The target is an Imm8 family immunity protein from Achromobacter.

Target sequence: MKVLALKYLGFGNESLNSFAPDHPKNFCLWLDLSIGFLDEDDGDFFQVGICTPTWLAHQVSIRQVVVPRNLLIVEEFCFDVIKKKIEEIIMQSARDSGAESMAALSRYFSWEFDI

Starting nanobody, numbered sequentially along the chain: QVQLQESGGGLVQPGGSLRLSCAASGSISIIYQMGWYRQAPGKQREQVATIERDGSTSYADSVKGRFTISRDNAKNTVYLQMNSLKPEDTAVYYCNAKLEIDPFYRRTSWGQGTQVTVSS

Co-folded model of the target and the binder:
Amino acid sequence: MKVLALKYLGFGNESLNSFAPDHPKNFCLWLDLSIGFLDEDDGDFFQVGICTPTWLAHQVSIRQVVVPRNLLIVEEFCFDVIKKKIEEIIMQSARDSGAESMAALSRYFSWEFDI
Amino acid sequence: QVQLQESGGGLVQPGGSLRLSCAASGSISIIYQMGWYRQAPGKQREQVATIERDGSTSYADSVKGRFTISRDNAKNTVYLQMNSLKPEDTAVYYCNAKLEIDPFYRRTSWGQGTQVTVSS
């Protein structure tokens, strides 16, 4: 069985270690991920949005209907909680083949090769 | 909805130079990052250089100081100037655009690739 690993987690072009939103309970941030097999040096690129119910409710009030894709919803910004959930999803997404693993990840994260 | 057209690849000797171009068309207003990636035979694809909407750039360590990414906004085109080329730079180079469909959804668009071969 192949083992998936998180190779990189960041915000924009920087590694994420010290960033926090101005309003921890009202935000939407997009994170960059690199995910690949443990025995390989590189991985595929993914993106995931992290948002709060307050932010999302405001978007619905403006737009009437939203169709979100690849969002994780948290009450409040907490890097450790967010990272732990991302790693949990990655672990659950491992399959027997690389193609199946990337397809499983794409259910949660926006995969760079997704059509 | 975003199409990328690459050009500029070819065969060069070590120490030579090439300039790659990538023209974007379609829904270009949703592009927030463009860049170049490369893939050598039997290796995984790697990021080479990116340029953000605000002009900020990023480079892989292996090309820093030799490659320069730039943009011509009037032509919706990004360029990769590759100087001091080495055999290790041999790869198919792919143009990439990161797209914000809306605040809830991001995607990526790829070009078809252009071959760069550095051969002594």

Nothing here is measured: the structures and all changes in binding are computed predictions.

What happens with F104G and T108R, both in the nanobody's CDR3 loop? Phe104 lies against a largely hydrophobic target patch of Trp55, Gln59, Arg63, Val66 and Pro68, while Thr108 only grazes target Glu112. Predicted binding is improved, and this variant becomes the template for further substitutions. The pose shifts: Gly104 keeps a backbone hydrogen bond to target Arg69 and adds one to Asn70, and binder Asp102 reaches target Val66 and Val67. Arg108 rests against target Phe45 and Glu112. Together, these gains may outweigh the lost ring.

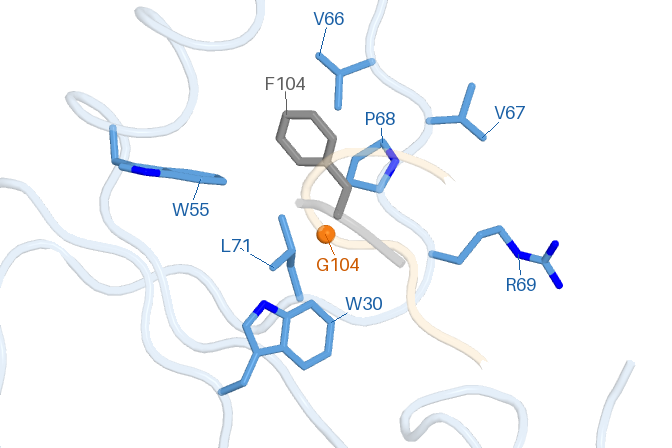
F104G, with the old side chain gray, the new residue orange and target residues, including Trp55, Val66 and Arg69, blue. Each close-up shows one of several predicted models, with close polar atoms joined by dashes; the description keeps to bonds found in a majority of the models.

How does the template respond to G104F with R106P? Gly104 bonds to the target backbone, and Arg106, also in CDR3, leans on target Trp30 while its backbone hydrogen-bonds to Ser110. Predicted affinity is far lower, and the nanobody cannot be placed reliably. Proline restricts the backbone and lacks an amide hydrogen, so it may distort the loop.

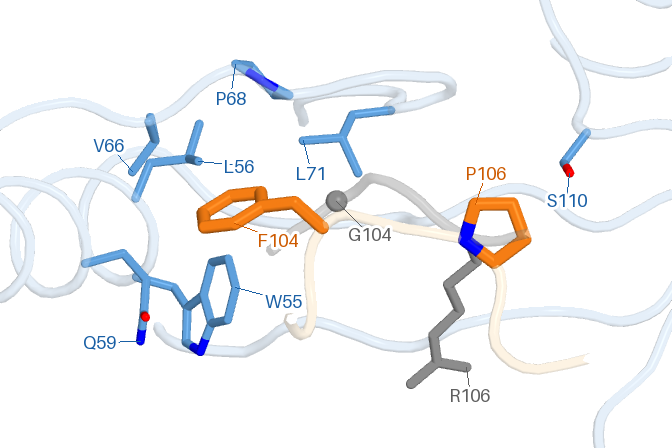
G104F and R106P, with target Trp55, Val66, Pro68 and Ser110.

What if G104F comes with S58L instead? Gly104 holds the backbone of target Arg69 and Asn70, and Ser58 in CDR2 hydrogen-bonds to target Asn13. The modelled interaction gets stronger, and both substitutions enter the template. Leu58 sits against Asn13, while Phe104 covers its former patch and also reaches target Leu71. Burying nonpolar surface probably helps, and the contrast points to proline as the previous trial's problem.

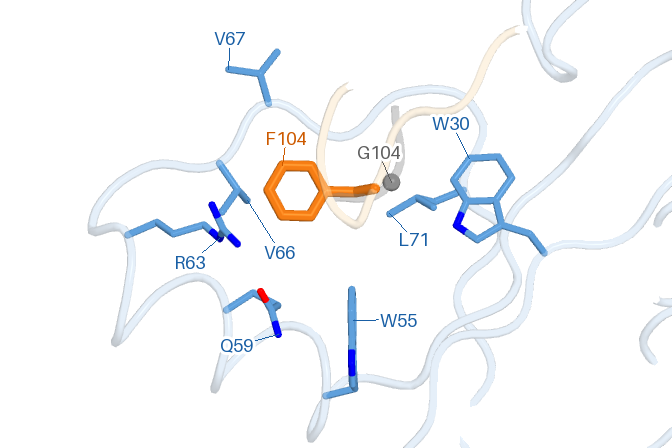
G104F among target Trp55, Gln59, Arg63, Val66 and Leu71.

What do L58F and Y105V do together? Leu58 contacts target Asn13, and Tyr105 in CDR3 lies along target Arg69. Predicted affinity is higher, so both are carried forward. Phe58 stays on Asn13, which gains a hydrogen bond from binder Thr50, while Val105 only brushes target Trp30, Val67 and Arg69. Binder Arg107 gains a bond to target Ser110, though it approaches the similarly charged Arg69. The benefit may come from a flat ring against the Asn13 amide, or from these nearby adjustments.

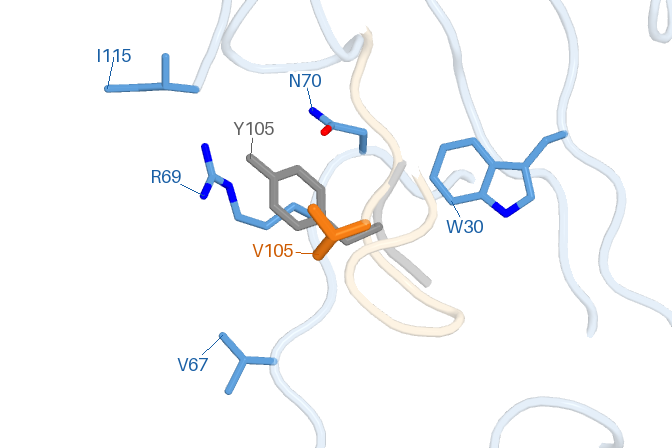
Y105V beside target Trp30, Val67 and Arg69.

Where do R106D and R108Y lead? Arg106 rests on target Trp30, and Arg108 now forms a salt bridge with target Asp32 besides touching Phe45 and Glu112. Predicted binding is sharply reduced, and the template stays. There is no dependable pose to inspect, but removing two positive charges and adding a negative one plausibly suits this acidic surface poorly.

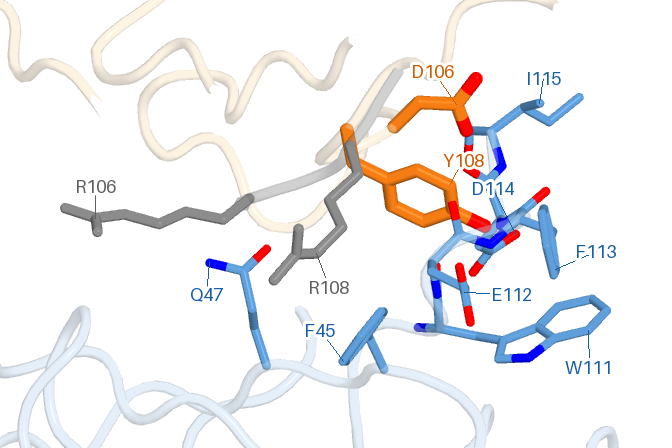
R106D and R108Y laid onto the template's pose, with target Phe45, Gln47, Glu112 and Asp114.

How do F104L and R108V fare? Phe104 fills the patch around target Trp55, now including Leu56, and Arg108 pairs with target Asp32. The modelled interaction gets much weaker. Leu104 reaches only Trp55 and Val66, and Val108 only target Glu112. Binder Arg107 and Trp110 lose contacts too. Thinner packing and the missing salt bridge could both contribute.

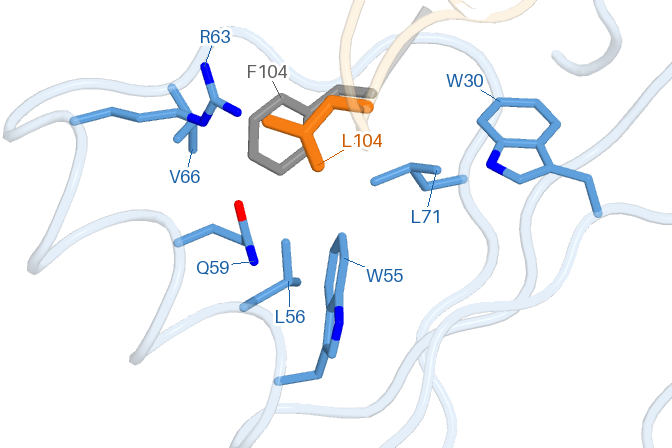
F104L with target Trp55, Leu56, Gln59, Arg63 and Val66.

And F104L with R107M? Phe104 occupies the same patch, while Arg107 in CDR3 forms a salt bridge with target Asp114 and hydrogen-bonds to Asn70, Ser110 and the Ile115 backbone. Predicted affinity is lower. Leu104 covers less of the patch, and Met107 lies against Asp114 and Ile115 without those polar bonds. Since this trial and the previous one share F104L, the milder loss suggests that methionine at 107 costs less than valine at 108.

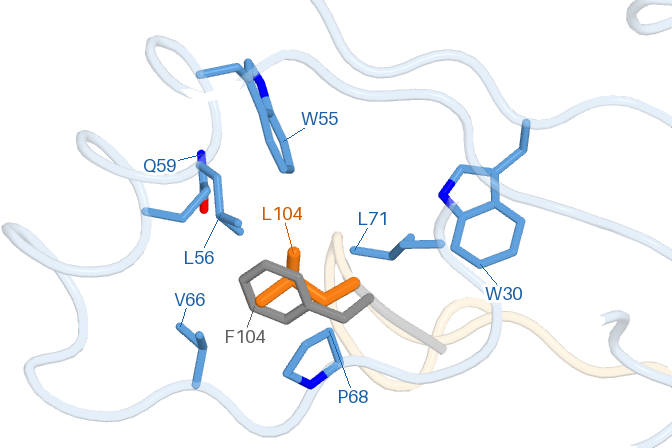
F104L with target Trp55, Val66, Pro68 and Leu71.

What comes of two glycines, F58G and R107G? Phe58 covers target Asn13, and Arg107 links to the target's end at Asp114 and Ile115. Predicted binding is greatly reduced. Gly58 makes no lasting contact, binder Thr50 lets go of Asn13, and Gly107 merely skims target Gln47 and Ser110. Emptying two separate parts of the interface is the likely cost, perhaps compounded by added flexibility.

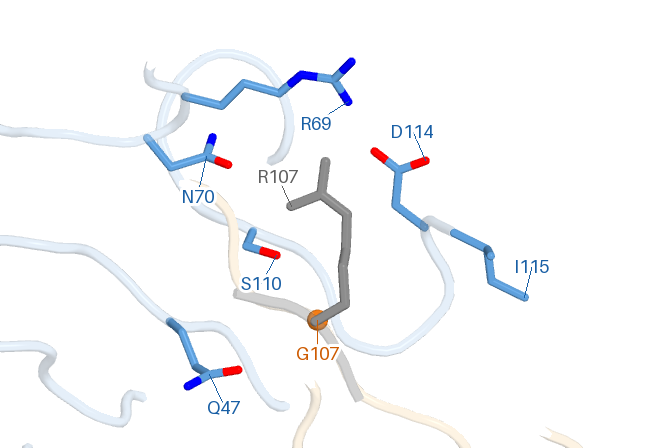
R107G with target Asn70, Ser110, Asp114 and Ile115.

What is the effect of Y32Q and P103S? Tyr32 in CDR1 hydrogen-bonds to target Gln47, and Pro103 in CDR3 nestles against target Trp55 and Arg63. The modelled interaction gets weaker. Gln32 finds no stable partner, and Ser103 bonds to Arg63 but leaves Trp55. Binder Thr50 also loses target Asn13. Serine's hydrogen bond may be a poor trade for proline's rigid, nonpolar ring.

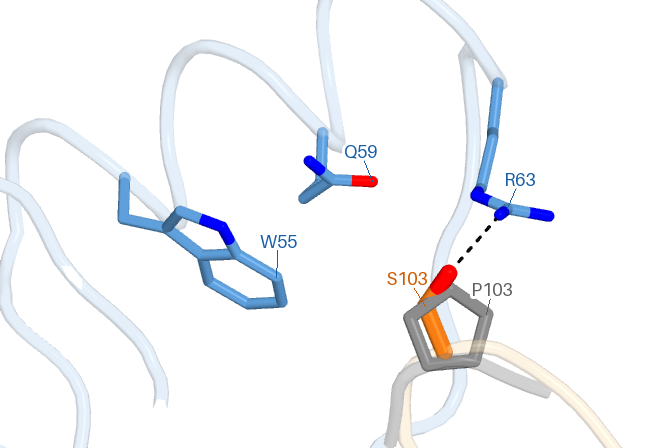
P103S beside target Trp55, Gln59 and Arg63.

How does F104L behave alongside R106W? Phe104 sits in the target's Trp55 patch, and Arg106 touches target Trp30 and Ser110. Predicted affinity is much lower, and no trustworthy pose emerges to explain it. The bulky tryptophan may not fit where flexible arginine does, adding to any packing lost with leucine.

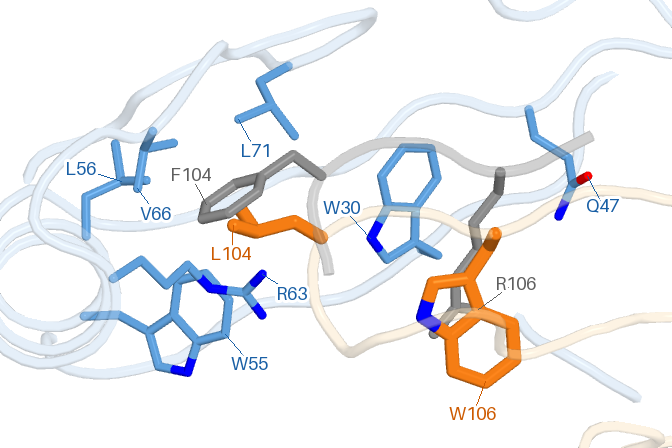
F104L and R106W, with target Trp30, Gln47, Trp55 and Val66.

What about F58Y with F104E? The two phenylalanines meet target Asn13 and the Trp55 patch, respectively. Predicted binding is reduced, and the nanobody adopts a different pose. Tyr58 has no consistent contact, while Glu104 lies against target Asn26 and makes a backbone bond with Cys28. Burying a carboxylate among nonpolar residues is costly, which may explain the move.

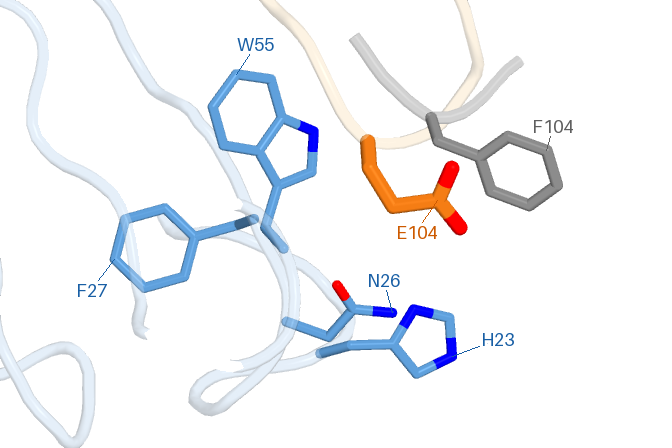
F104E, with the template laid onto the variant's pose, near target His23, Asn26, Phe27 and Trp55.

What follows from Y32T and T50S? Tyr32 hydrogen-bonds to target Gln47, and Thr50 in CDR2 to target Asn13. Predicted binding is essentially unchanged, and the template is retained. Ser50 preserves the hydroxyl and the bond, while Thr32 has no regular contact with the target. The bond to Gln47 therefore looks dispensable, hinting that P103S matters more in the earlier pairing with Y32Q.

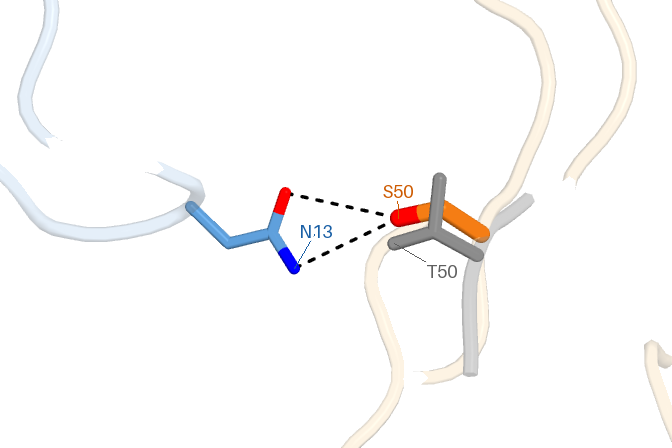
T50S beside target Asn13.

How do F58S, R107A and R108N play out? The outgoing residues engage target Asn13, Asp114 and Asp32, respectively, the arginines through salt bridges. The modelled interaction gets far weaker. The placement is too uncertain to read contacts from, but neither alanine nor asparagine can form a salt bridge, so lost charge pairing is a reasonable suspect.

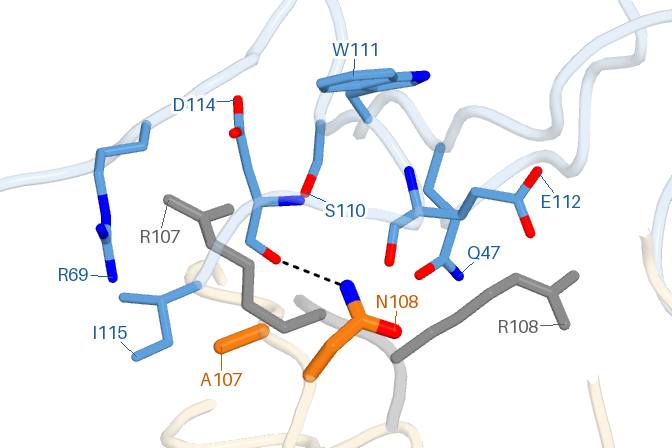
R107A and R108N, with target Ser110, Glu112, Asp114 and Ile115.

What does F58L bring when paired with F104D? Phe58 lies on target Asn13, and Phe104 on the patch around target Trp55 and Val66. The result is a much lower predicted affinity, with a different pose. Leu58 loses steady contact, and Asp104 bonds through its backbone to target Cys28. The resemblance to F104E suggests that an acid at 104 disfavors the original arrangement.

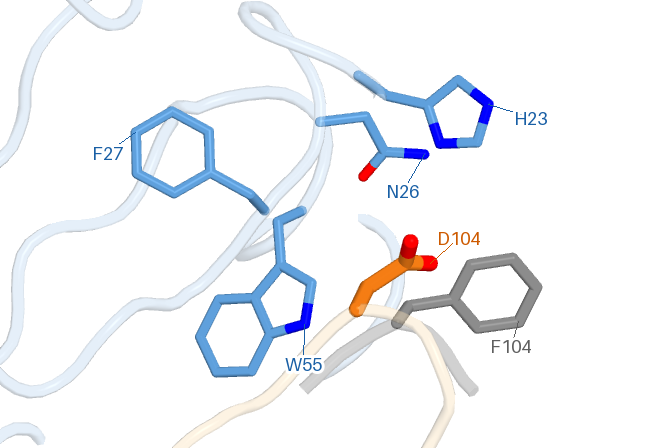
F104D, with the template laid onto the variant's pose, near target His23, Asn26, Phe27 and Trp55.

What happens with the larger side chains of P103L and F104W? Pro103 and Phe104 both touch target Trp55 and Arg63, with Phe104 extending across the patch. Predicted binding is reduced. Leu103 keeps only Arg63, and binder Thr50 loses target Asn13. Trp104 makes broad contact, including target Trp55, Pro68 and Leu71, and hydrogen-bonds to Val67 and Asn70. These contacts do not readily explain the decline, though losing proline's rigidity might.

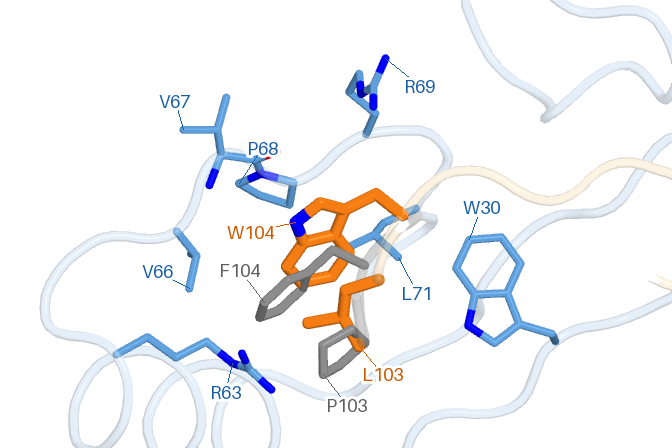
P103L and F104W, with target Arg63, Val66, Val67, Pro68 and Leu71.

How does the template take R53S, F58S and R107G? Arg53 in CDR2 has no persistent target contact, whereas Phe58 meets target Asn13 and Arg107 pairs with target Asp114. Predicted affinity is far lower. Ser53 remains unengaged, Ser58 hardly reaches Asn13, and Gly107 just grazes target Gln47 and Ser110. Binder Gln44 gains a bond to target Ser34, but binder Thr50 loses its bond to Asn13. As before, shrinking 58 and 107 together seems responsible.

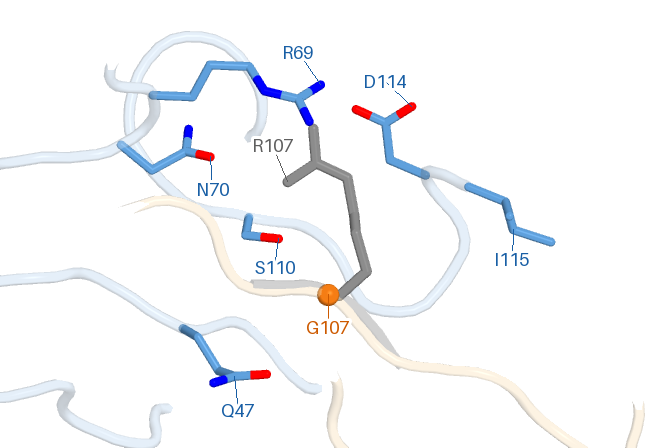
R107G with target Gln47, Ser110, Asp114 and Ile115.

What do three neighboring substitutions, F104G, V105Y and R106H, produce? Phe104 fills the target's Trp55 patch, Val105 lightly touches target Trp30, Val67 and Arg69, and Arg106 leans on Trp30. The modelled interaction gets stronger, and all three join the template. Gly104 again bonds to the backbone of target Arg69 and Asn70, and binder Asp102 returns to target Val66 and Val67. Tyr105 and His106 lie against and hydrogen-bond to Arg69 and Trp30, respectively. Binder Thr50 and Arg107 lose their bonds to target Asn13 and Ser110, but Arg107 also escapes the like charge of Arg69. A well-bonded loop probably compensates for the missing phenylalanine, although no single substitution can be credited.

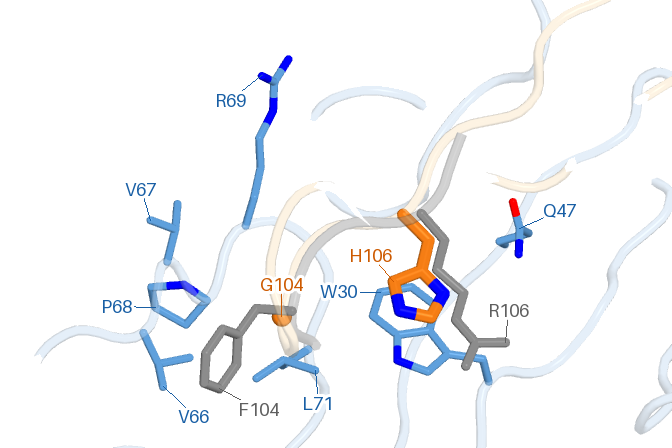
F104G and R106H, with target Trp30, Val66, Val67 and Arg69.

This design is the best overall, with predicted binding greatly improved over the start. It carries S58F, F104G, R106H and T108R, with position 105 back at its original tyrosine.

Final nanobody: QVQLQESGGGLVQPGGSLRLSCAASGSISIIYQMGWYRQAPGKQREQVATIERDGSTFYADSVKGRFTISRDNAKNTVYLQMNSLKPEDTAVYYCNAKLEIDPGYHRRSWGQGTQVTVSS

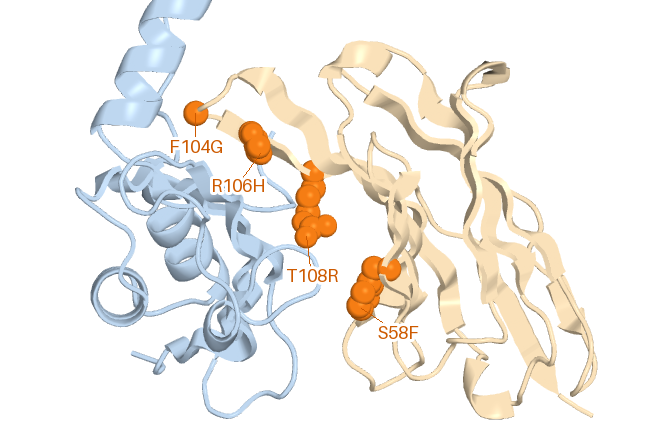
The whole final complex, with the target pale blue, the nanobody pale orange and side chains that differ from the start as orange spheres.

Against this target, the predictions favor an interface carried by CDR3. They prefer arginine at binder positions 107 and 108, facing target Asp114 and Asp32, and proline at 103 against target Trp55 and Arg63. Binder position 106 suits histidine or arginine beside target Trp30. Position 104 has two solutions: phenylalanine, which fills the hydrophobic patch, or glycine, which pairs with the target backbone while binder Asp102 moves in. At 105, tyrosine engages target Arg69, though valine is also accommodated.

Outside CDR3, the predictions favor phenylalanine at binder position 58 against target Asn13, and tolerate threonine at 32 together with serine at 50. Framework residues Tyr37, Arg45 and Trp110 cover the area around target Phe45 and Glu112, but no trial tests them.

Because the substitutions come in groups, the warnings are inferences too. The predictions argue against acids or leucine at binder position 104, against proline, aspartate or tryptophan at 106, against replacing Pro103, and against giving up the long, positive side chains at 107 and 108.